# Minibinder design against a bacterial Trm112 family protein

The target is a bacterial Trm112 family protein, possibly one domain of it, and the binder is a 75-residue helical minibinder.

Target sequence: MVSQELLDLLACPSCKGDLEYDATKDTLTCYNRHCPKCGMPVDESGTCQDSECGAQSNSFVGLCYRVEDDIPIMLIYEAEKIPLTS

Starting binder: SIKEIIIELTELLQAIHAKGESIDPEKIEKAVSDYHEFLIFIRDNIKSGKWNDEVKEEAKEKGDELEEEFKELLS

Structure prediction before any mutation:
Amino acid sequence: MVSQELLDLLACPSCKGDLEYDATKDTLTCYNRHCPKCGMPVDESGTCQDSECGAQSNSFVGLCYRVEDDIPIMLIYEAEKIPLTS
Amino acid sequence: SIKEIIIELTELLQAIHAKGESIDPEKIEKAVSDYHEFLIFIRDNIKSGKWNDEVKEEAKEKGDELEEEFKELLS
């Protein structure tokens, strides 16, 4: 189980937002809006803020990071994209 | 702060991954491994009750060294 002291050192590596820890699933999830193509943050119009991506979307994803042996794997490119519906 | 260092390291790893083909795969693998070892260092010191000011300063030094390593891969 990840300690609170370690959890306090973490933020979503994409948007720097808050993470929700699920000790049963061993996951850390950010529910802020991210680009469904690349996982980087989006602007108000739904355009990915990453200059190499630039995708425009009207549906977005959260990012779910796995924990292995109580080590958070905070890598955007390995995160599971979670549909953000309603 | 250590939180800011961790955030910056992961941003750098994302940039390294995005460049992929232009970076030596062995150096990418080492960078990811070094990042995991850094987190293991933090976890182990917290778990053992040794996460004090002296160890936190050591962690900042390790993080700064990794930041330089990662920036060099991107240069």
């Amino acid at each position: 189980m990840v300690s609170q002291e370690l959890l306090d050192l973490l933020a979503c590596p994409s948007c720097k937002g808050d993470l929700e820890y699920d000790a049963t699933k061993d996951t850390l999830t950010c529910y802020n809006r991210h680009c469904p193509k690349c996982g980087m943050p989006v602007d108000e119009s739904g355009t990915c803020q990453d200059s190499e991506c630039g995708a425009q979307s009207n549906s977005f994803v959260g990012l779910c990071y796995r924990v292995e042996d109580d080590i958070p794997i905070m890598l955007i490119y390995e995160a599971e994209k979670i549909p953000l519906t309603s | 702060s250590i939180k800011e260092i961790i955030i910056e390291l992961t941003e750098l790893l994302q940039a390294i991954h995005a460049k992929g083909e232009s970076i030596d795969p062995e150096k990418i693998e080492k960078a990811v491994s070094d990042y995991h070892e850094f987190l293991i260092f933090i976890r182990d010191n917290i778990k053992s009750g040794k996460w004090n000011d002296e160890v936190k300063e050591e962690a900042k030094e390790k993080g700064d060294e990794l930041e330089e390593e990662f920036k060099e891969l991107l240069s």

The target's site includes a helix bearing Leu6 and Leu9, loop residues between Leu10 and Lys16, and a loop from acidic Glu68 to hydrophobic Leu75, followed by helical Ile76 and Tyr77.

All structures and effects described here are computed, not measured. Each round mutates the reference, the best binder so far, and is compared with it.

Round 1. His17Phe/Trp51Tyr replaces a helix 1 histidine lying against target Tyr77 and a loop tryptophan grazing target Glu5 and Leu9. The variant comes out behind in the prediction and is dropped. Phe17 adds target Leu75, while Tyr51 only brushes Leu9 and binder His36 leaves target Ile73. Either mutation could be responsible.

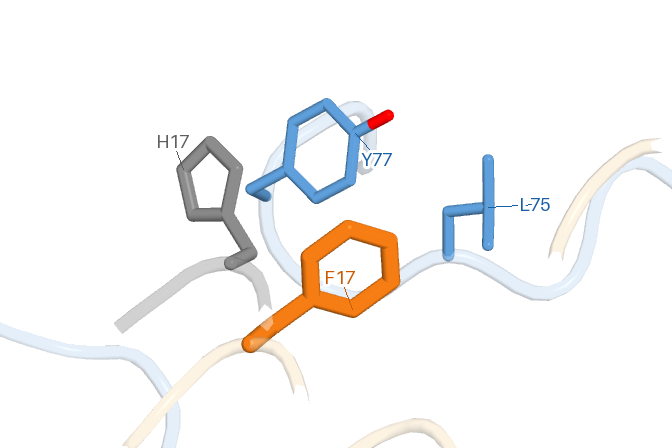
His17Phe beside target Leu75 and Tyr77, with the old side chain gray, the new one orange and target residues blue. Throughout, dashed lines are the polar contacts of just the one model drawn; the text counts only contacts that most of the models share.

Round 2. In Lys3Arg/His36Arg/Lys56Arg, Lys3 rests on target Leu9, His36 in helix 2 rests on target Ile73, and Lys56 in helix 3 has no lasting contact. The prediction is about level, so the reference stays. Arg3 hydrogen-bonds to the target backbone at Asp8 and Leu10, and Arg36 pairs with target Glu68, without net benefit in this combination.

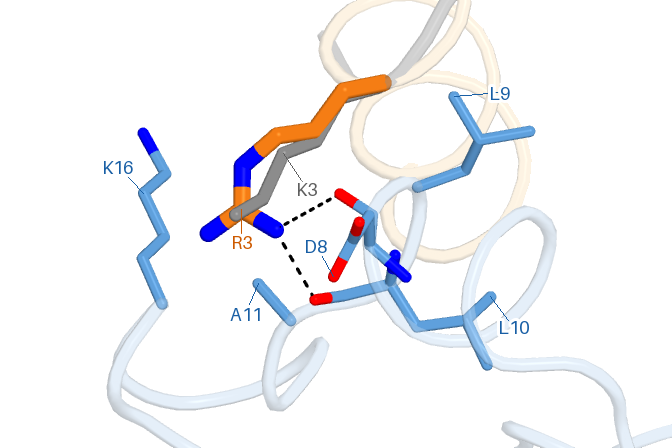
Lys3Arg with target Asp8, Leu9, Leu10 and Ala11.

Round 3. Glu26Val alters a helix 2 residue with no steady target contact. It comes out even and is not kept. Valine makes no steady contact either, which probably explains the indifference.

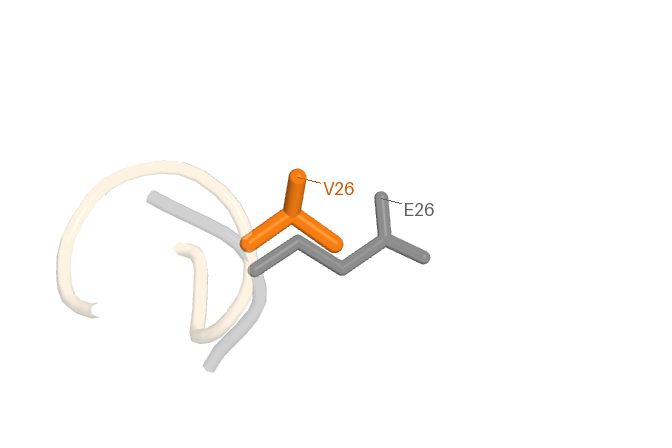
Glu26Val, with no target residue close enough to draw.

Round 4. Gln14Asn/Leu39Met changes Gln14, which touches target Met40 and Ile76 and hydrogen-bonds to the Tyr77 backbone, and Leu39, which sits on target Ile71. The result is roughly a tie, leaving the reference in place. The shorter Asn14 bonds instead to the target backbone at Met74 and Ile76, and Met39 still covers Ile71, suggesting an even trade.

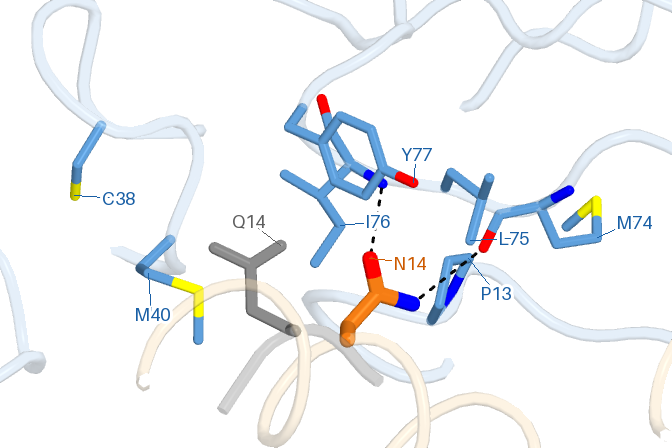
Gln14Asn with target Met40, Met74, Ile76 and Tyr77.

Round 5. Lys3Gln/Arg43Phe replaces the lysine on target Leu9 and a helix 2 arginine that hydrogen-bonds to the target's Asp69 backbone and lies along Asp70 and Ile71. This pair comes out far behind and is discarded. Gln3 keeps Leu9 and gains a bond to the target's Asp8 backbone. Phe43 meets target Leu6, Ile71 and Pro72, but losing a charged hydrogen-bond donor beside the acidic loop is the likelier cost.

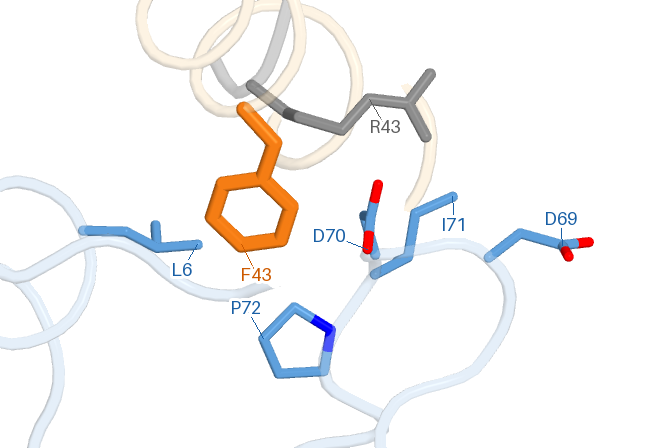
Arg43Phe with target Leu6, Asp69, Asp70, Ile71 and Pro72.

Round 6. Ile46Tyr/Trp51Leu changes the helix 2 isoleucine against target Glu5 and Leu6, plus the tryptophan skimming Glu5 and Leu9. The prediction puts it far behind, and it is dropped. No reliable binding pose emerges. Tyrosine may be too bulky here, or the binder's loop may need its tryptophan.

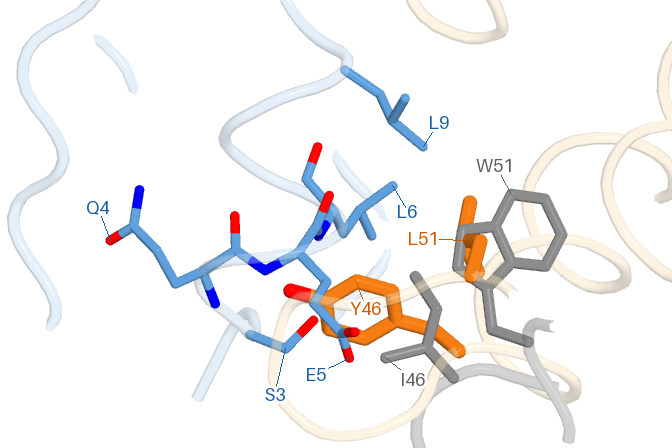
Ile46Tyr/Trp51Leu laid onto the reference pose, near target Glu5, Leu6 and Leu9.

Round 7. Glu11Val/Arg43His/Ile46Asn replaces the residues that form a salt bridge with target Lys16, bond to the target's Asp69 backbone, and cover target Glu5 and Leu6, respectively. It comes out far behind and is set aside. Its placement on the target is uncertain, perhaps because three contacts are disturbed together.

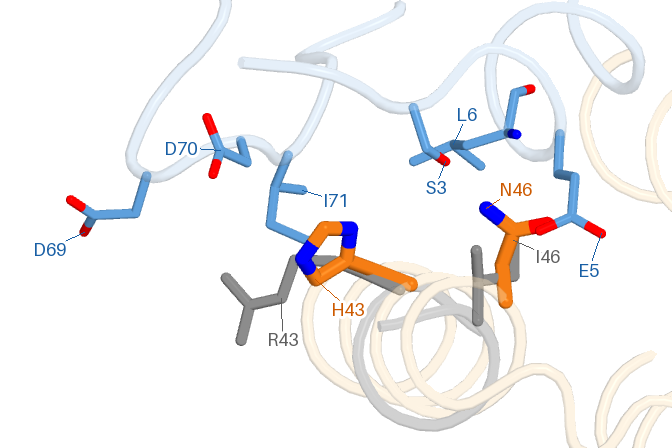
Arg43His/Ile46Asn laid onto the reference pose, near target Glu5, Leu6, Asp69 and Asp70.

Round 8. Ile6Leu/Gln14Leu changes two helix 1 residues: Ile6 grazes target Leu9 and Leu10, and Gln14 contacts target Met40, Ile76 and Tyr77. The pair comes out ahead in the prediction and becomes the reference. Leu6 touches as lightly as before, Leu14 retains only Ile76, and binder Glu11 loses its salt bridge to target Lys16. These contacts do not explain the gain, though leucine's preference for helices may contribute.

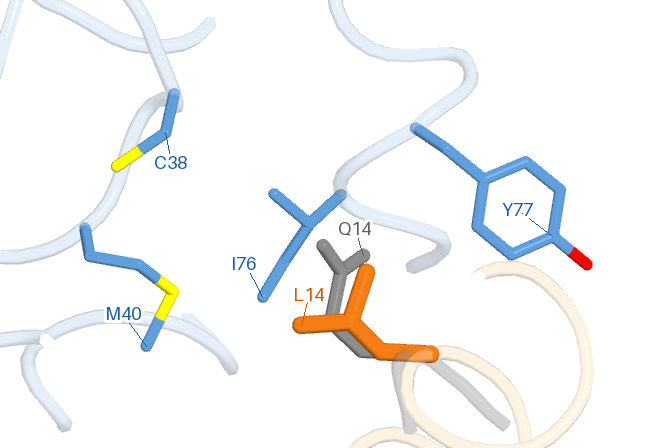
Gln14Leu with target Met40, Ile76 and Tyr77.

Round 9. His36Arg replaces a histidine that now leans on target Ile71. It comes out ahead and is carried forward. Arg36 forms a salt bridge with target Glu68 and lies against Ile73, while binder Tyr35 gains a bond to the target's Met74 backbone. A long, positive side chain seems to suit this acidic loop, despite the like charge of nearby target Arg66.

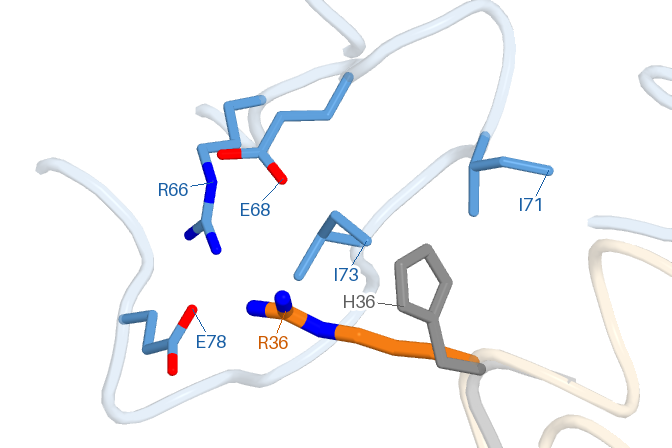
His36Arg with target Arg66, Glu68, Ile71 and Ile73.

Round 10. Lys3Arg/Leu14Asn/Val32Ile changes Lys3 on target Leu9 and Ala11, Leu14 on target Ile76 and Tyr77, and Val32 in helix 2, which skims target Leu75 and Tyr77. In the prediction this comes out ahead, and all three enter the reference. Arg3 bonds to the target backbone at Asp8 and Leu10, Asn14 does so at Met74 and Ile76, and Ile32 just grazes Leu75. The salt bridge from binder Glu11 to target Lys16 returns. The backbone bonds plausibly help, but both sets also appeared in tied rounds, so no single mutation earns the credit.

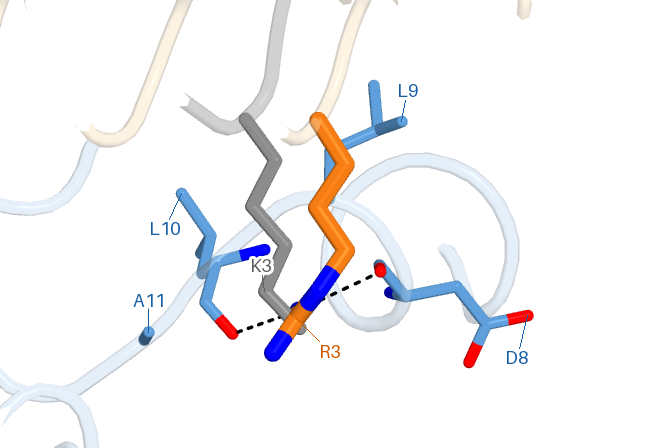
Lys3Arg with target Asp8, Leu9, Leu10 and Ala11.

Round 11. Arg3Leu/Leu39Ile replaces the arginine bonded to the target's Asp8 and Leu10 backbone and the leucine covering target Ile71 and Pro72. The variant falls far behind and is not kept. Leu3 touches target Leu9 and Leu10 but its side chain cannot hydrogen-bond. Ile39 loses Pro72, and binder Arg43 slips off Ile71. Both losses may matter.

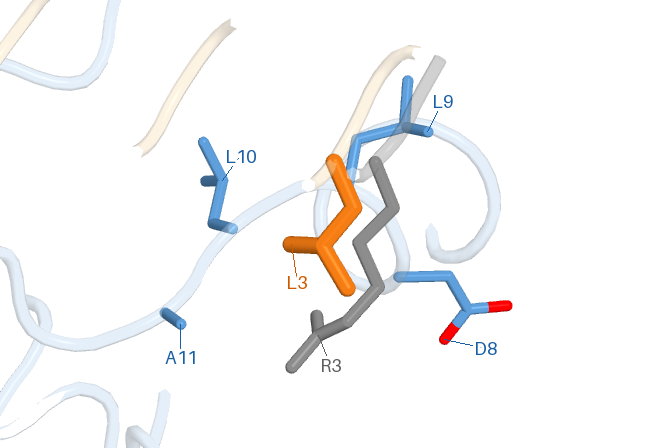
Arg3Leu with target Asp8, Leu9, Leu10 and Ala11.

Round 12. Thr10Ile/Leu39Ile changes the helix 1 threonine against target Pro13 and Met74, and the leucine on target Ile71 and Pro72. It comes out behind, so the reference holds. Ile10 keeps both partners, while Ile39 again loses Pro72 and binder Arg43 again leaves Ile71. The repeat suggests that a side chain branched near the backbone fits position 39 poorly.

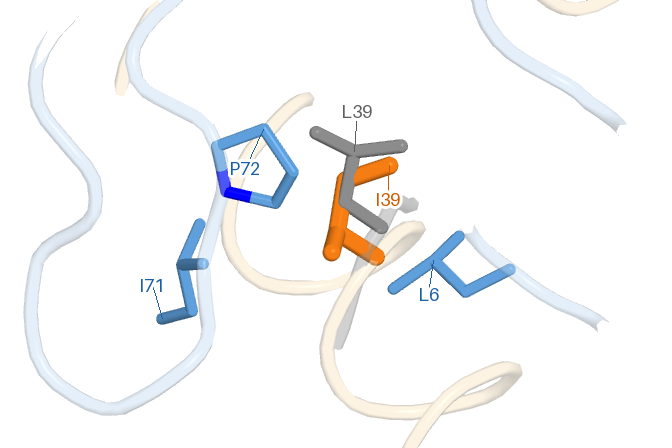
Leu39Ile with target Leu6, Ile71 and Pro72.

Round 13. Leu6Arg/Leu39Met/Trp51Leu alters Leu6 against target Leu9, Leu39 against target Ile71 and Pro72, and Trp51, which brushes Leu9. The prediction leaves it far behind, and it is discarded. No dependable pose is found. Since Met39 appeared tolerable in round 4, suspicion falls on the charge placed in a hydrophobic patch or on the lost tryptophan.

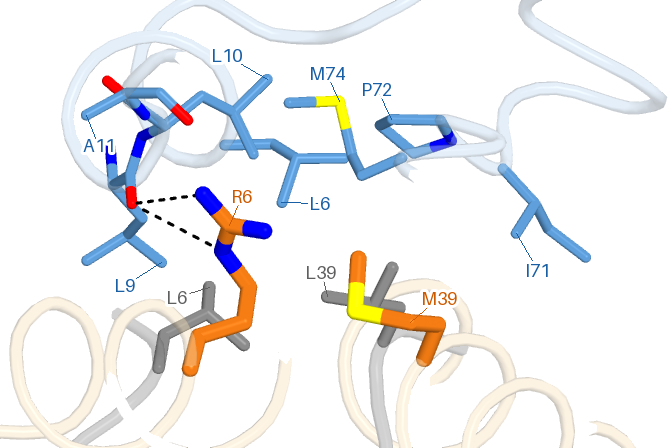
Leu6Arg/Leu39Met laid onto the reference pose, near target Leu9, Leu10, Ile71 and Pro72.

Round 14. Tyr35Phe/Leu39Ala/Arg43Lys changes helix 2 residues that contact target Met74, Ile71 and Pro72, and Asp69 to Ile71, respectively. This set comes out far behind and is dropped. Phe35 shifts to target Ile73, Ala39 hardly reaches Ile71, and Lys43 preserves the bond to the Asp69 backbone. A gap left by alanine is a plausible cause, though it is not isolated.

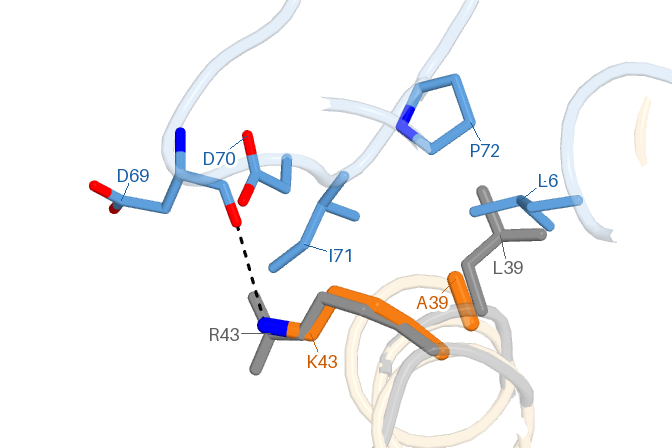
Arg43Lys/Leu39Ala with target Asp69, Asp70, Ile71 and Pro72.

Round 15. Ile2Thr/Asn14Glu/Ala18Ile changes helix 1 at Ile2 on target Leu9, Asn14 bonded to the target's Met74 and Ile76 backbone, and Ala18 on target Tyr77. It comes out behind and is not adopted. Thr2 keeps Leu9, Glu14 trades its bonds for one to the Tyr77 backbone, and Ile18 has no steady contact. Helix 1 may sit less well, as binder Leu6, Ile7 and Thr10 also shed contacts.

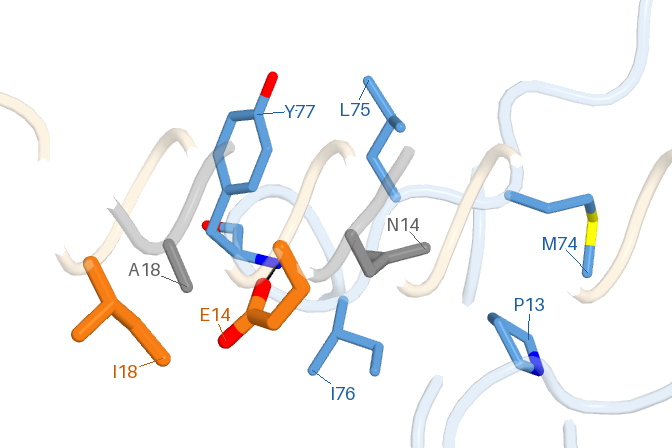
Asn14Glu/Ala18Ile with target Met74, Ile76 and Tyr77.

Round 16. Leu13Ile/Arg36Lys replaces the helix 1 leucine on target Leu75 and the arginine that, in this reference, pairs with target Asp69 and touches Ile71. The prediction has it far behind, and the reference stands. Ile13 still meets Leu75, but Lys36 loses the salt bridge and sits near positive target Arg66. Charge alone seems insufficient here, although Ile13 may share the blame.

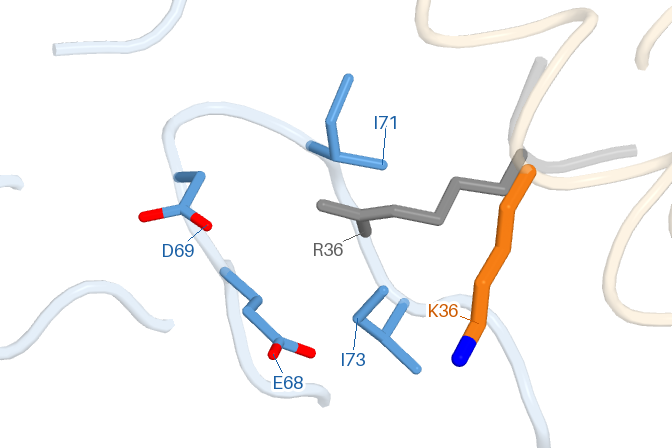
Arg36Lys with target Glu68, Asp69, Ile71 and Ile73.

The best design is the round 10 reference, carrying Lys3Arg/Ile6Leu/Gln14Asn/Val32Ile/His36Arg relative to the start. It comes out far ahead of the starting binder, with a confidently predicted interface.

Final binder: SIREILIELTELLNAIHAKGESIDPEKIEKAISDYREFLIFIRDNIKSGKWNDEVKEEAKEKGDELEEEFKELLS

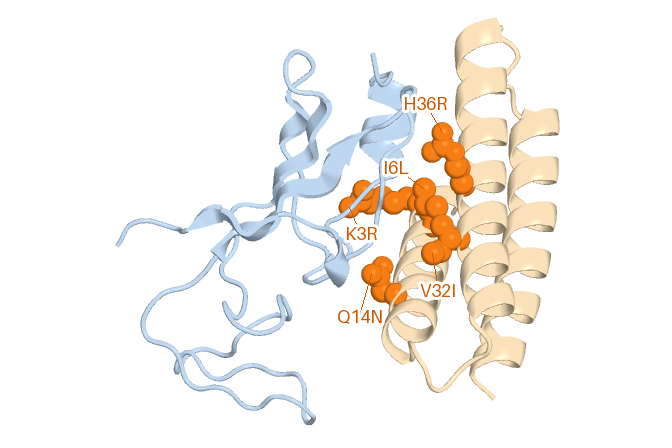
The final complex, with the target pale blue, the binder pale orange and side chains that differ from the start as orange spheres.

Against this target, the predictions favor hydrophobic packing flanked by polar anchors. Binder Ile2, Leu6, Ile42 and Ile46 cover target Leu6 and Leu9. Binder Thr10 and Leu13 meet target Met74 and Leu75, and binder Leu39 and Ile40 cover target Ile71. At the acidic loop, arginine is favored at binder positions 36 and 43, with Arg36 the only gain shown by a lone mutation. On helix 1, the best design uses Arg3 and Asn14 to bond to the target backbone, though leucine also serves at 14.

The predictions argue against isoleucine or alanine at binder position 39, a charge at 6, lysine at 36, tyrosine or asparagine at 46, and replacing Arg43 or Trp51. Each of these warnings rests on combined mutations and is therefore an inference.